Antibody substitutions at the interface with a Methanosarcinaceae plasmid stabilization protein

The target, a plasmid stabilization system protein from Methanosarcinaceae: MNYEGLFTNAFKKDLKAIKKKHPDNLNKIVDSIENKILNTPFSEDVKQLTCFNYYRFRVGKYRIIFDFEDDNKLLFLAVDIRSSIYEKLRERFNKC

The starting binder, an antibody Fv with heavy and light variable domains: VH: QVELVQSGAEVKKPGESLKISCKGSGYNFALWRIGWVRQAPGKGLEWMGIIRPLDSFIRYSPSFQGQVTISADKSISTAYLQWSSLKASDTAMYYCATLARVAADRQYWGQGTLVTVSS VL: DIALTQPASVSGSPGQSITISCTGTSSDGGLSDLVSWYQQHPGKAPKLMIYDVSKRPSGVSNRFSGSKSGNTASLTISGLQAEDEADYYCSSGNEFSPDPVFGGGTKLTVL

Predicted starting complex, target first:
Amino acid sequence: MNYEGLFTNAFKKDLKAIKKKHPDNLNKIVDSIENKILNTPFSEDVKQLTCFNYYRFRVGKYRIIFDFEDDNKLLFLAVDIRSSIYEKLRERFNKC
Amino acid sequence: QVELVQSGAEVKKPGESLKISCKGSGYNFALWRIGWVRQAPGKGLEWMGIIRPLDSFIRYSPSFQGQVTISADKSISTAYLQWSSLKASDTAMYYCATLARVAADRQYWGQGTLVTVSS
Amino acid sequence: DIALTQPASVSGSPGQSITISCTGTSSDGGLSDLVSWYQQHPGKAPKLMIYDVSKRPSGVSNRFSGSKSGNTASLTISGLQAEDEADYYCSSGNEFSPDPVFGGGTKLTVL
């Protein structure tokens, strides 16, 4: 089943920051979204987070944070390196 | 065509248990969050909690945490709201709804279930 | 979390325009662009009239319009009709939280 991606403004800003610093990593992230996550959000690279109950997909050192919005839609919320992603989530969502 | 059909009105006494239902059709039930909303007579809308049947994720409003149980059965596309011991203050209209977080004209509401709790 | 404040009541005569306000507060900033408006007639489920501040679902009259300035969203009903007499609720979404927040509601009386 193919899903439609919805992208928050915060997620778009995260991608712009990665594009500036690490453009090759941007290509890997976009490829993972288009060719893996949106095809099926149920692969072994997907894990549900306990505190926020979002899903993360891993791409190398990066974590792509998304959630189910409705029937065939996924909402993309954040992307950053593994060491920074959870602090970004706490700041952005004011939880945990 | 998306439709949410709720179980019929209930008249109960304090201390009795109750489980009311919300059956969804016309969409992939597992993938949509279903929320429960209370409206006491003459009062506003109060969000009680939500469930996503796909992963059994449940969030309760702080006011209702520990007061009700929300559940779902994906095999019959049905969500439930349950009390173990009703109080007179539980008298209200209860709605189920598909409550999207972003850009969604796909917000559908059940017809409501009137619950009356009186001695 | 955000708190939403609405006036308790508003009134207008047939043919007039009226506006219902919804003012939000948040420790993390102002009211987001994920504002919805619901109409509720007595004994009926709420009906979505406006989403994303200003968008109308299919089947909703263009007499209903929405706007937002700063931390205040507004629902405007032009050409007021008797059937517009109802309760109106705003709600605020957050892209990151599934928890909706409802305003206290506004009773619209058509004189």

The site centres on a target strand carrying D67, F68, E69 and D70, which runs into a loop at D71. Around this acidic stretch lie the hydrophobic L6, L75 and L77, a polar patch of Q48, N53 and Y55, and a flank that includes T8, A10, Y54, R92 and F93. Binder residues are labelled heavy or light, and numbering is sequential along each chain rather than by an antibody scheme. Every structure and every effect on binding described here is computed, not measured.

Round 1. Heavy R101P alters CDR-H3, where the arginine forms salt bridges with target D67 and E69, lies against L75, and hydrogen bonds to the F68 backbone and, through its own backbone, to E69. The substitution is predicted to weaken binding, so the start remains the working design. The model finds no reliable placement for the variant. Proline has neither a positive charge nor a backbone NH, which probably makes it a poor partner for the acidic strand.

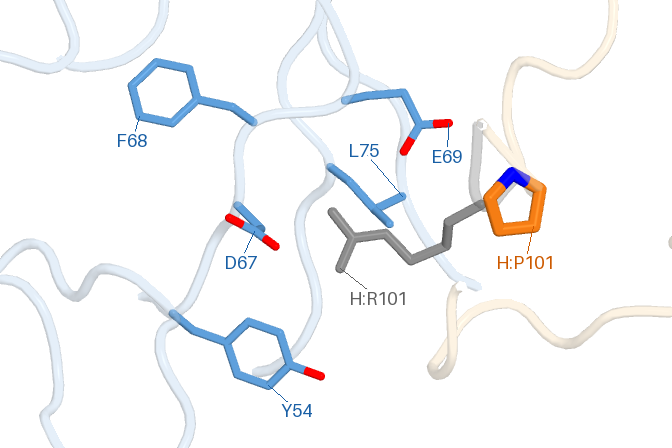
Heavy R101P beside target Y54, D67, F68, E69 and L75, with the old side chain gray, the new one orange and target residues blue. Dashes in these pictures mark polar contacts in a single prediction; only those that persist from model to model count as bonds in the text.

Round 2. Heavy F57K in CDR-H2 is paired with heavy V102N in CDR-H3. The phenylalanine rests on target N53, while the valine touches L75 and E69 and makes a backbone hydrogen bond to E69. The pair underperforms in silico and is dropped, with a pose too uncertain to interpret. Both changes replace a hydrophobic side chain with a polar one, so lost packing at either position could be responsible.

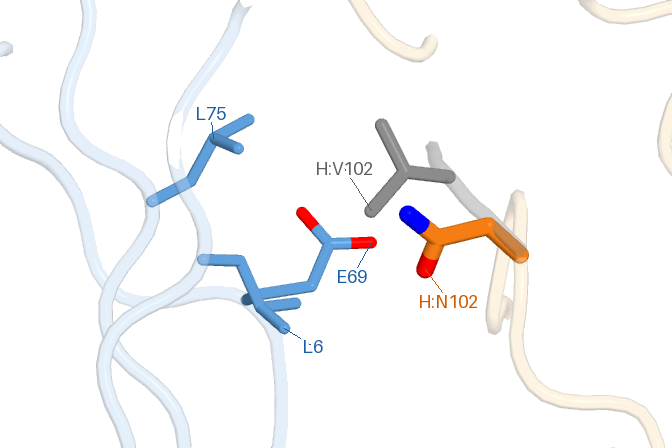
Heavy V102N near target L6, E69 and L75, with the variant overlaid on the earlier design's pose.

Round 3. Heavy R59K, heavy R101D and light F96Y are tested together. Heavy R59 in CDR-H2 sits near the like-charged target K95, heavy R101 pairs with target D67 and E69, and light F96 in CDR-L3 contacts target L77, R92 and F93. By the model, this variant is less likely to bind, and it is set aside without a dependable pose. An aspartate facing the target's carboxylates is the natural suspect, although the three effects cannot be separated.

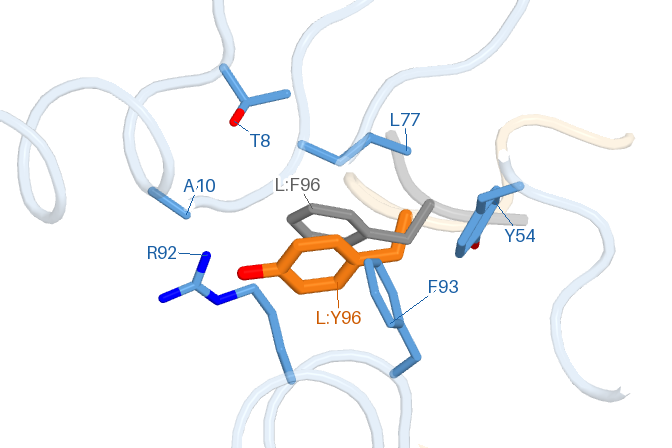
Light F96Y among target A10, Y54, L77, R92 and F93, with the variant overlaid on the earlier design's pose.

Round 4. Heavy R52K changes a CDR-H2 residue that forms a salt bridge with target D67. It is predicted to strengthen binding and enters the working design. Lysine keeps the bridge and adds a hydrogen bond to the target N53 backbone. Elsewhere, heavy V102 trades packing on target E69 for L6, light E95 bonds to the target N9 backbone, and heavy R33 loses its bridge to target E69. The compact amino group may fit between target D67 and N53 better than the broad guanidinium does.

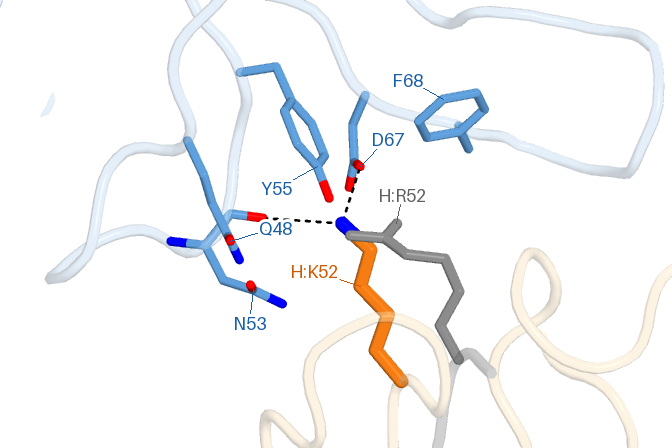
Heavy R52K with target Q48, N53, Y55, D67 and F68.

Round 5. Heavy R101V and heavy A103R together move the arginine two places along CDR-H3. The original arginine bridges target D67 and E69, and the alanine meets E69 through packing and a backbone hydrogen bond. The combination is predicted to be strongly deleterious and is not kept. No trustworthy complex emerges, but the result suggests that a nearby positive charge cannot simply stand in for heavy R101.

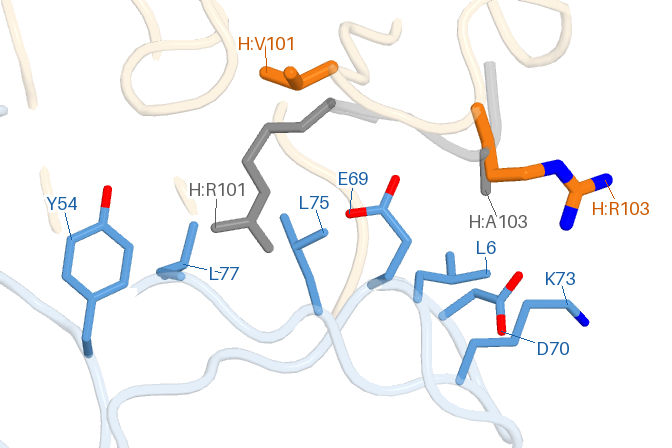
Heavy R101V and A103R with target L6, E69, D70, K73 and L75.

Round 6. Heavy D55N replaces a CDR-H2 aspartate that touches and hydrogen bonds to target Q48. On its own, it makes the design far less likely to bind, by the model, so the aspartate stays. The variant cannot be placed with confidence. Asparagine is nearly the same size, which points to chemistry as the cause: it removes the charge and turns an acceptor oxygen into a donor group.

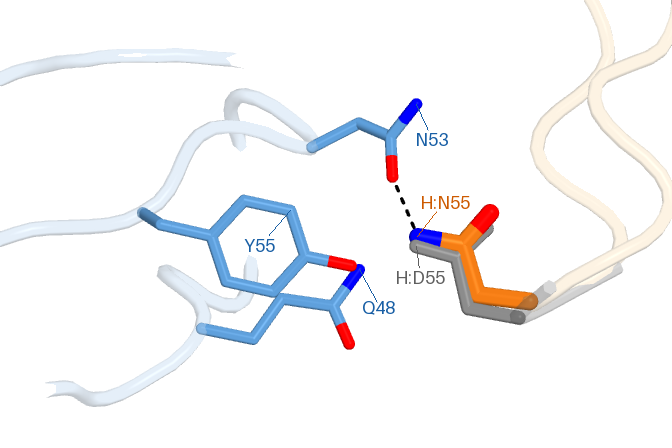
Heavy D55N with target Q48, N53 and Y55.

Round 7. Heavy A103R is now combined with light E95H. The alanine sits against target E69, and the CDR-L3 glutamate touches target T8 and bonds to the N9 backbone. This variant underperforms badly in silico and is discarded, leaving no reliable contacts to inspect. Arginine might seem suited to an acidic neighbour, but it may be too large for this position; the loss of the glutamate could equally be the cause.

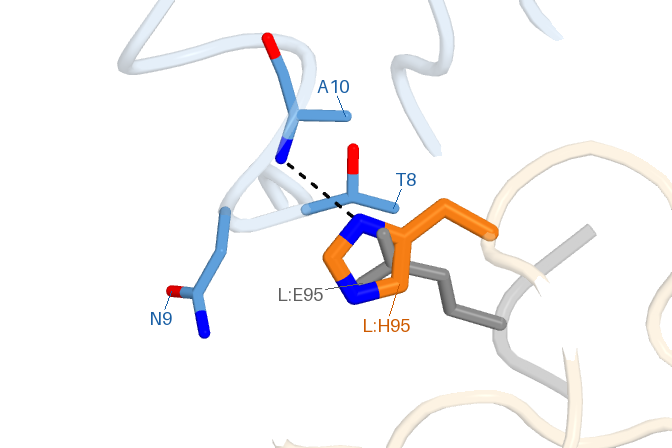
Light E95H with target T8, N9 and A10.

Round 8. Heavy R101H and heavy V102L alter adjacent CDR-H3 residues, the first paired with target D67 and E69, the second nestled against target L6 and L75. Binding is predicted to weaken greatly, and neither is retained. The model settles on no clear pose. Histidine is shorter than arginine and mostly uncharged, so it probably cannot sustain the salt bridges, while leucine may crowd the valine's space.

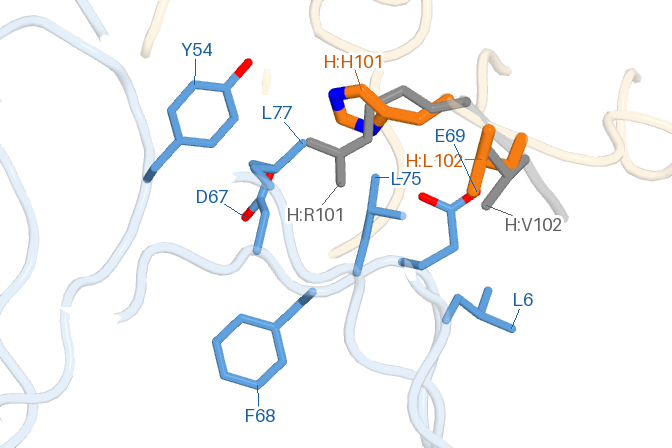
Heavy R101H and V102L with target L6, D67, F68, E69 and L75.

Round 9. Heavy L31I comes with light E95D and light F96L. Heavy L31 in CDR-H1 contacts target F68 and D71, light E95 reaches target T8 and N9, and light F96 lies against target A10, L77 and R92. The set is predicted to be highly deleterious and is dropped, with its docking unresolved. Each substitution preserves chemical class, so altered branching, shorter reach or the missing aromatic ring may be to blame.

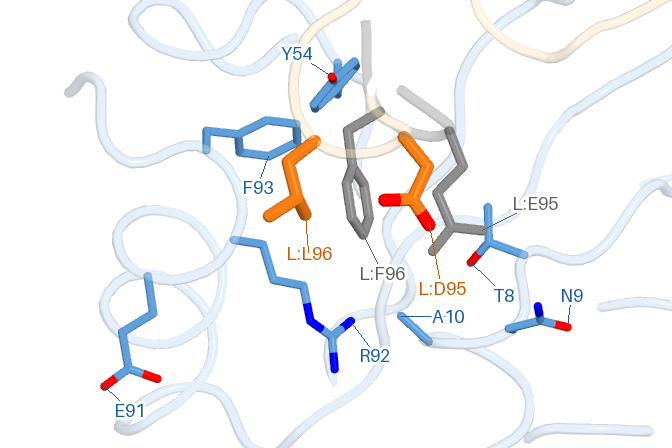
Light F96L and E95D near target T8, N9, A10, R92 and F93, with the variant overlaid on the earlier design's pose.

Round 10. Heavy F57H and light E95Q change the ring resting on target N53 and the glutamate beside target T8 and N9. The model rates the pair much less likely to bind, and the working design stands. Without a credible pose, the cause remains open. Every replacement of light E95 has accompanied a large predicted loss, hinting that both its length and its charge matter, but none was tested alone.

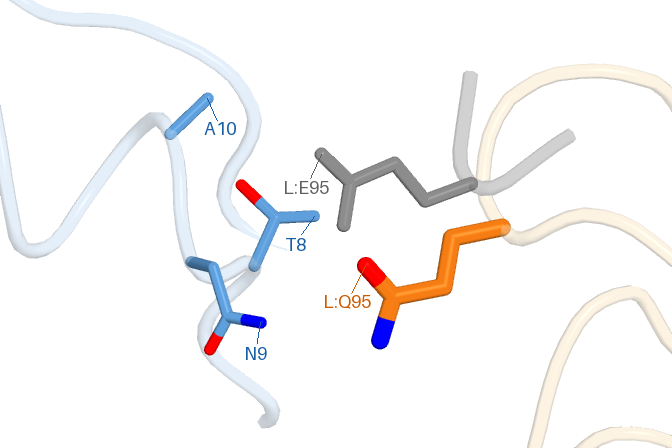
Light E95Q with target T8, N9 and A10.

Round 11. Heavy A100Y is combined with light F96Y. The CDR-H3 alanine only grazes target E69, while the phenylalanine contacts target A10, L77 and R92 and makes a backbone hydrogen bond to Y54. This variant outperforms the working design by a wide margin in silico, and both substitutions are carried forward. Light Y96 exchanges target L77 for F93 and keeps the other contacts, and heavy Y100 still scarcely meets target E69. Heavy Y27 and N28 engage target D71 as heavy W32 leaves it, and heavy R33 bonds to the target N53 backbone. The benefit may come from a resettling of the loops, since the direct contacts of neither tyrosine explain it.

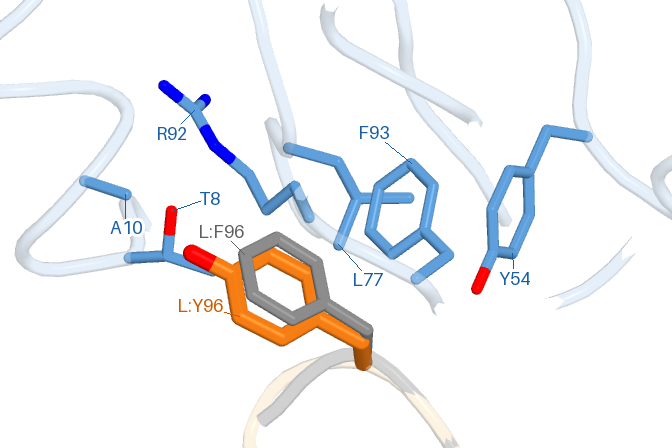
Light F96Y with target A10, Y54, L77, R92 and F93.

Round 12. Heavy R101E reverses the charge of the residue bridging target D67 and E69. It is predicted to weaken binding severely, and the arginine is retained. No convincing pose is found. Repulsion between carboxylates is likely, though the proline result suggests that losing arginine's interactions is costly even without an added negative charge.

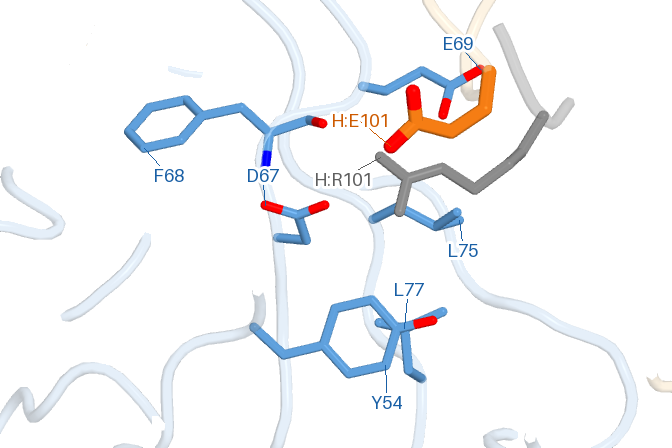
Heavy R101E near target D67, F68, E69 and L75, with the variant overlaid on the earlier design's pose.

Round 13. Heavy W32R, heavy D105E and light Y96F are introduced together. The CDR-H1 tryptophan lies on target D70 and bonds to the E69 backbone, the CDR-H3 aspartate has no persistent target contact, and the tyrosine touches target A10, R92 and F93. The trio is predicted to be beneficial and becomes the working design. Heavy R32 forms a salt bridge with target D70, light F96 regains target L77 in place of F93, and heavy E105 still has no steady partner. Light S97 picks up target F93 and heavy F57 picks up target C51, while heavy Y27 and V102 lose their packing on target D71 and L6, respectively. The new bridge or the revised CDR-L3 packing could help, but neither is isolated.

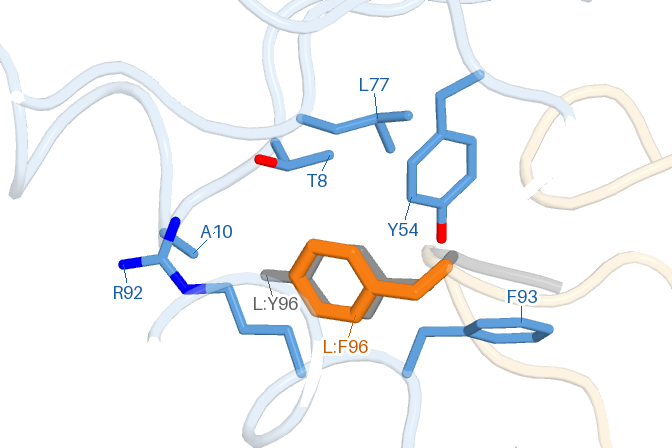
Light Y96F with target A10, Y54, L77, R92 and F93.

Round 14. Heavy D55M accompanies heavy R101H. The aspartate now hydrogen bonds to target Q48, N53 and Y55, and the arginine still bridges target D67 and E69. By the model, the variant is far less likely to bind, and it is not adopted. Heavy M55 merely leans on target Q48. Heavy H101 touches target L75 and hydrogen bonds to E69, but the salt bridges and the bond to F68 are gone, and heavy R106 no longer packs against target D70. Keeping contact apparently does not make up for losing these polar interactions.

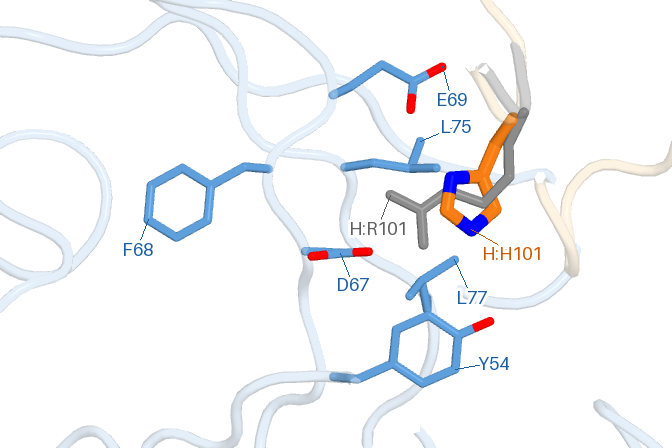
Heavy R101H with target Y54, D67, F68, E69 and L75.

Round 15. Heavy R32W is paired with heavy F57Y. The arginine forms a salt bridge with target D70, and the phenylalanine lies against target C51 and N53. Binding is predicted to strengthen, and both join the working design. Heavy W32 again covers target D70 and bonds to the E69 backbone. Heavy Y57 stays on target N53 and hydrogen bonds to the C51 backbone, while heavy Y27 and L31 gain contact with target D71 and Y3, respectively. Adding a hydroxyl while keeping the ring is a plausible advantage, although the tryptophan may share the credit.

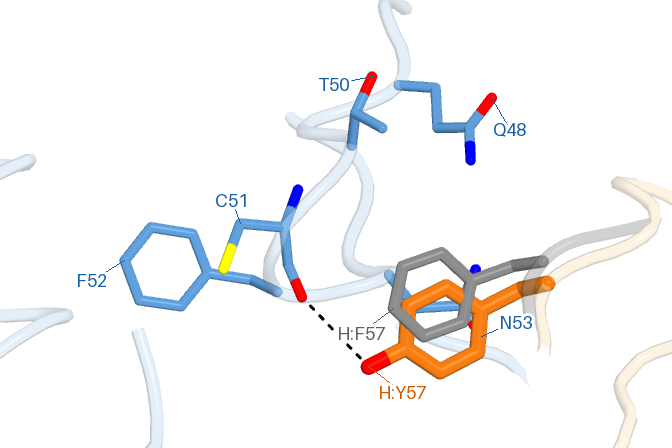
Heavy F57Y with target Q48, T50, C51, F52 and N53.

Round 16. Heavy Y27H and heavy Y57Q replace two tyrosines, one in CDR-H1 resting on target D71, the other touching target N53 and bonding to the C51 backbone. The pair underperforms sharply in silico and is rejected. Heavy H27 makes no lasting contact, and heavy Q57 only brushes target F52 and N53. Heavy N28 and Y100 gain some packing, but the hydrogen bonds from heavy N28 to target D71 and from heavy R33 to the target N53 backbone disappear, as does the contact of heavy L31 with target Y3. One or both large rings probably help seat their loops.

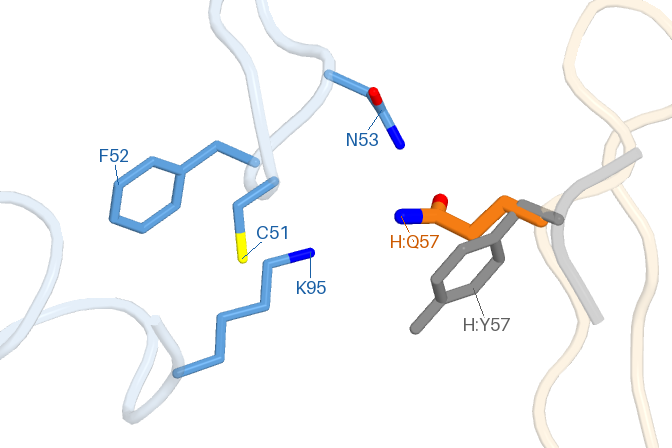
Heavy Y57Q near target C51, F52, N53 and K95, with the old binder overlaid on the new pose.

The best design overall comes from round 15: VH: QVELVQSGAEVKKPGESLKISCKGSGYNFALWRIGWVRQAPGKGLEWMGIIKPLDSYIRYSPSFQGQVTISADKSISTAYLQWSSLKASDTAMYYCATLYRVAAERQYWGQGTLVTVSS VL: DIALTQPASVSGSPGQSITISCTGTSSDGGLSDLVSWYQQHPGKAPKLMIYDVSKRPSGVSNRFSGSKSGNTASLTISGLQAEDEADYYCSSGNEFSPDPVFGGGTKLTVL

It differs from the start by heavy R52K, F57Y, A100Y and D105E. The model places it confidently and rates it far more likely to bind than the start.

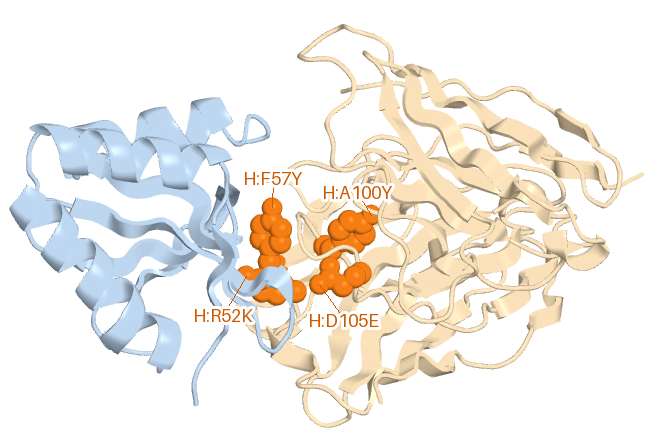
The whole final complex, with the target pale blue, the binder pale orange and the side chains that differ from the start as orange spheres.

Against this target, the predictions favor well-placed positive charges along the acidic strand: arginine at heavy 101 to span target D67 and E69, and lysine at heavy 52 to link target D67 and N53. They also favor aspartate at heavy 55, facing target Q48, N53 and Y55. Single substitutions support these three preferences.

The remaining preferences rest on combined changes and are less certain. The predictions favor compact heavy V102 and A103, whose backbones bond to target E69, and aromatic side chains at heavy 27 and 57, with tyrosine the best seen at both. Tyrosine at heavy 100 accompanies a large predicted gain despite little contact. On the light chain, they favor glutamate at 95 beside target T8 and N9, and an aromatic ring at 96 against target A10 and R92. They argue against replacing heavy R101, neutralizing heavy D55, enlarging heavy 102 or 103, or assuming that a chemically similar residue will serve equally well.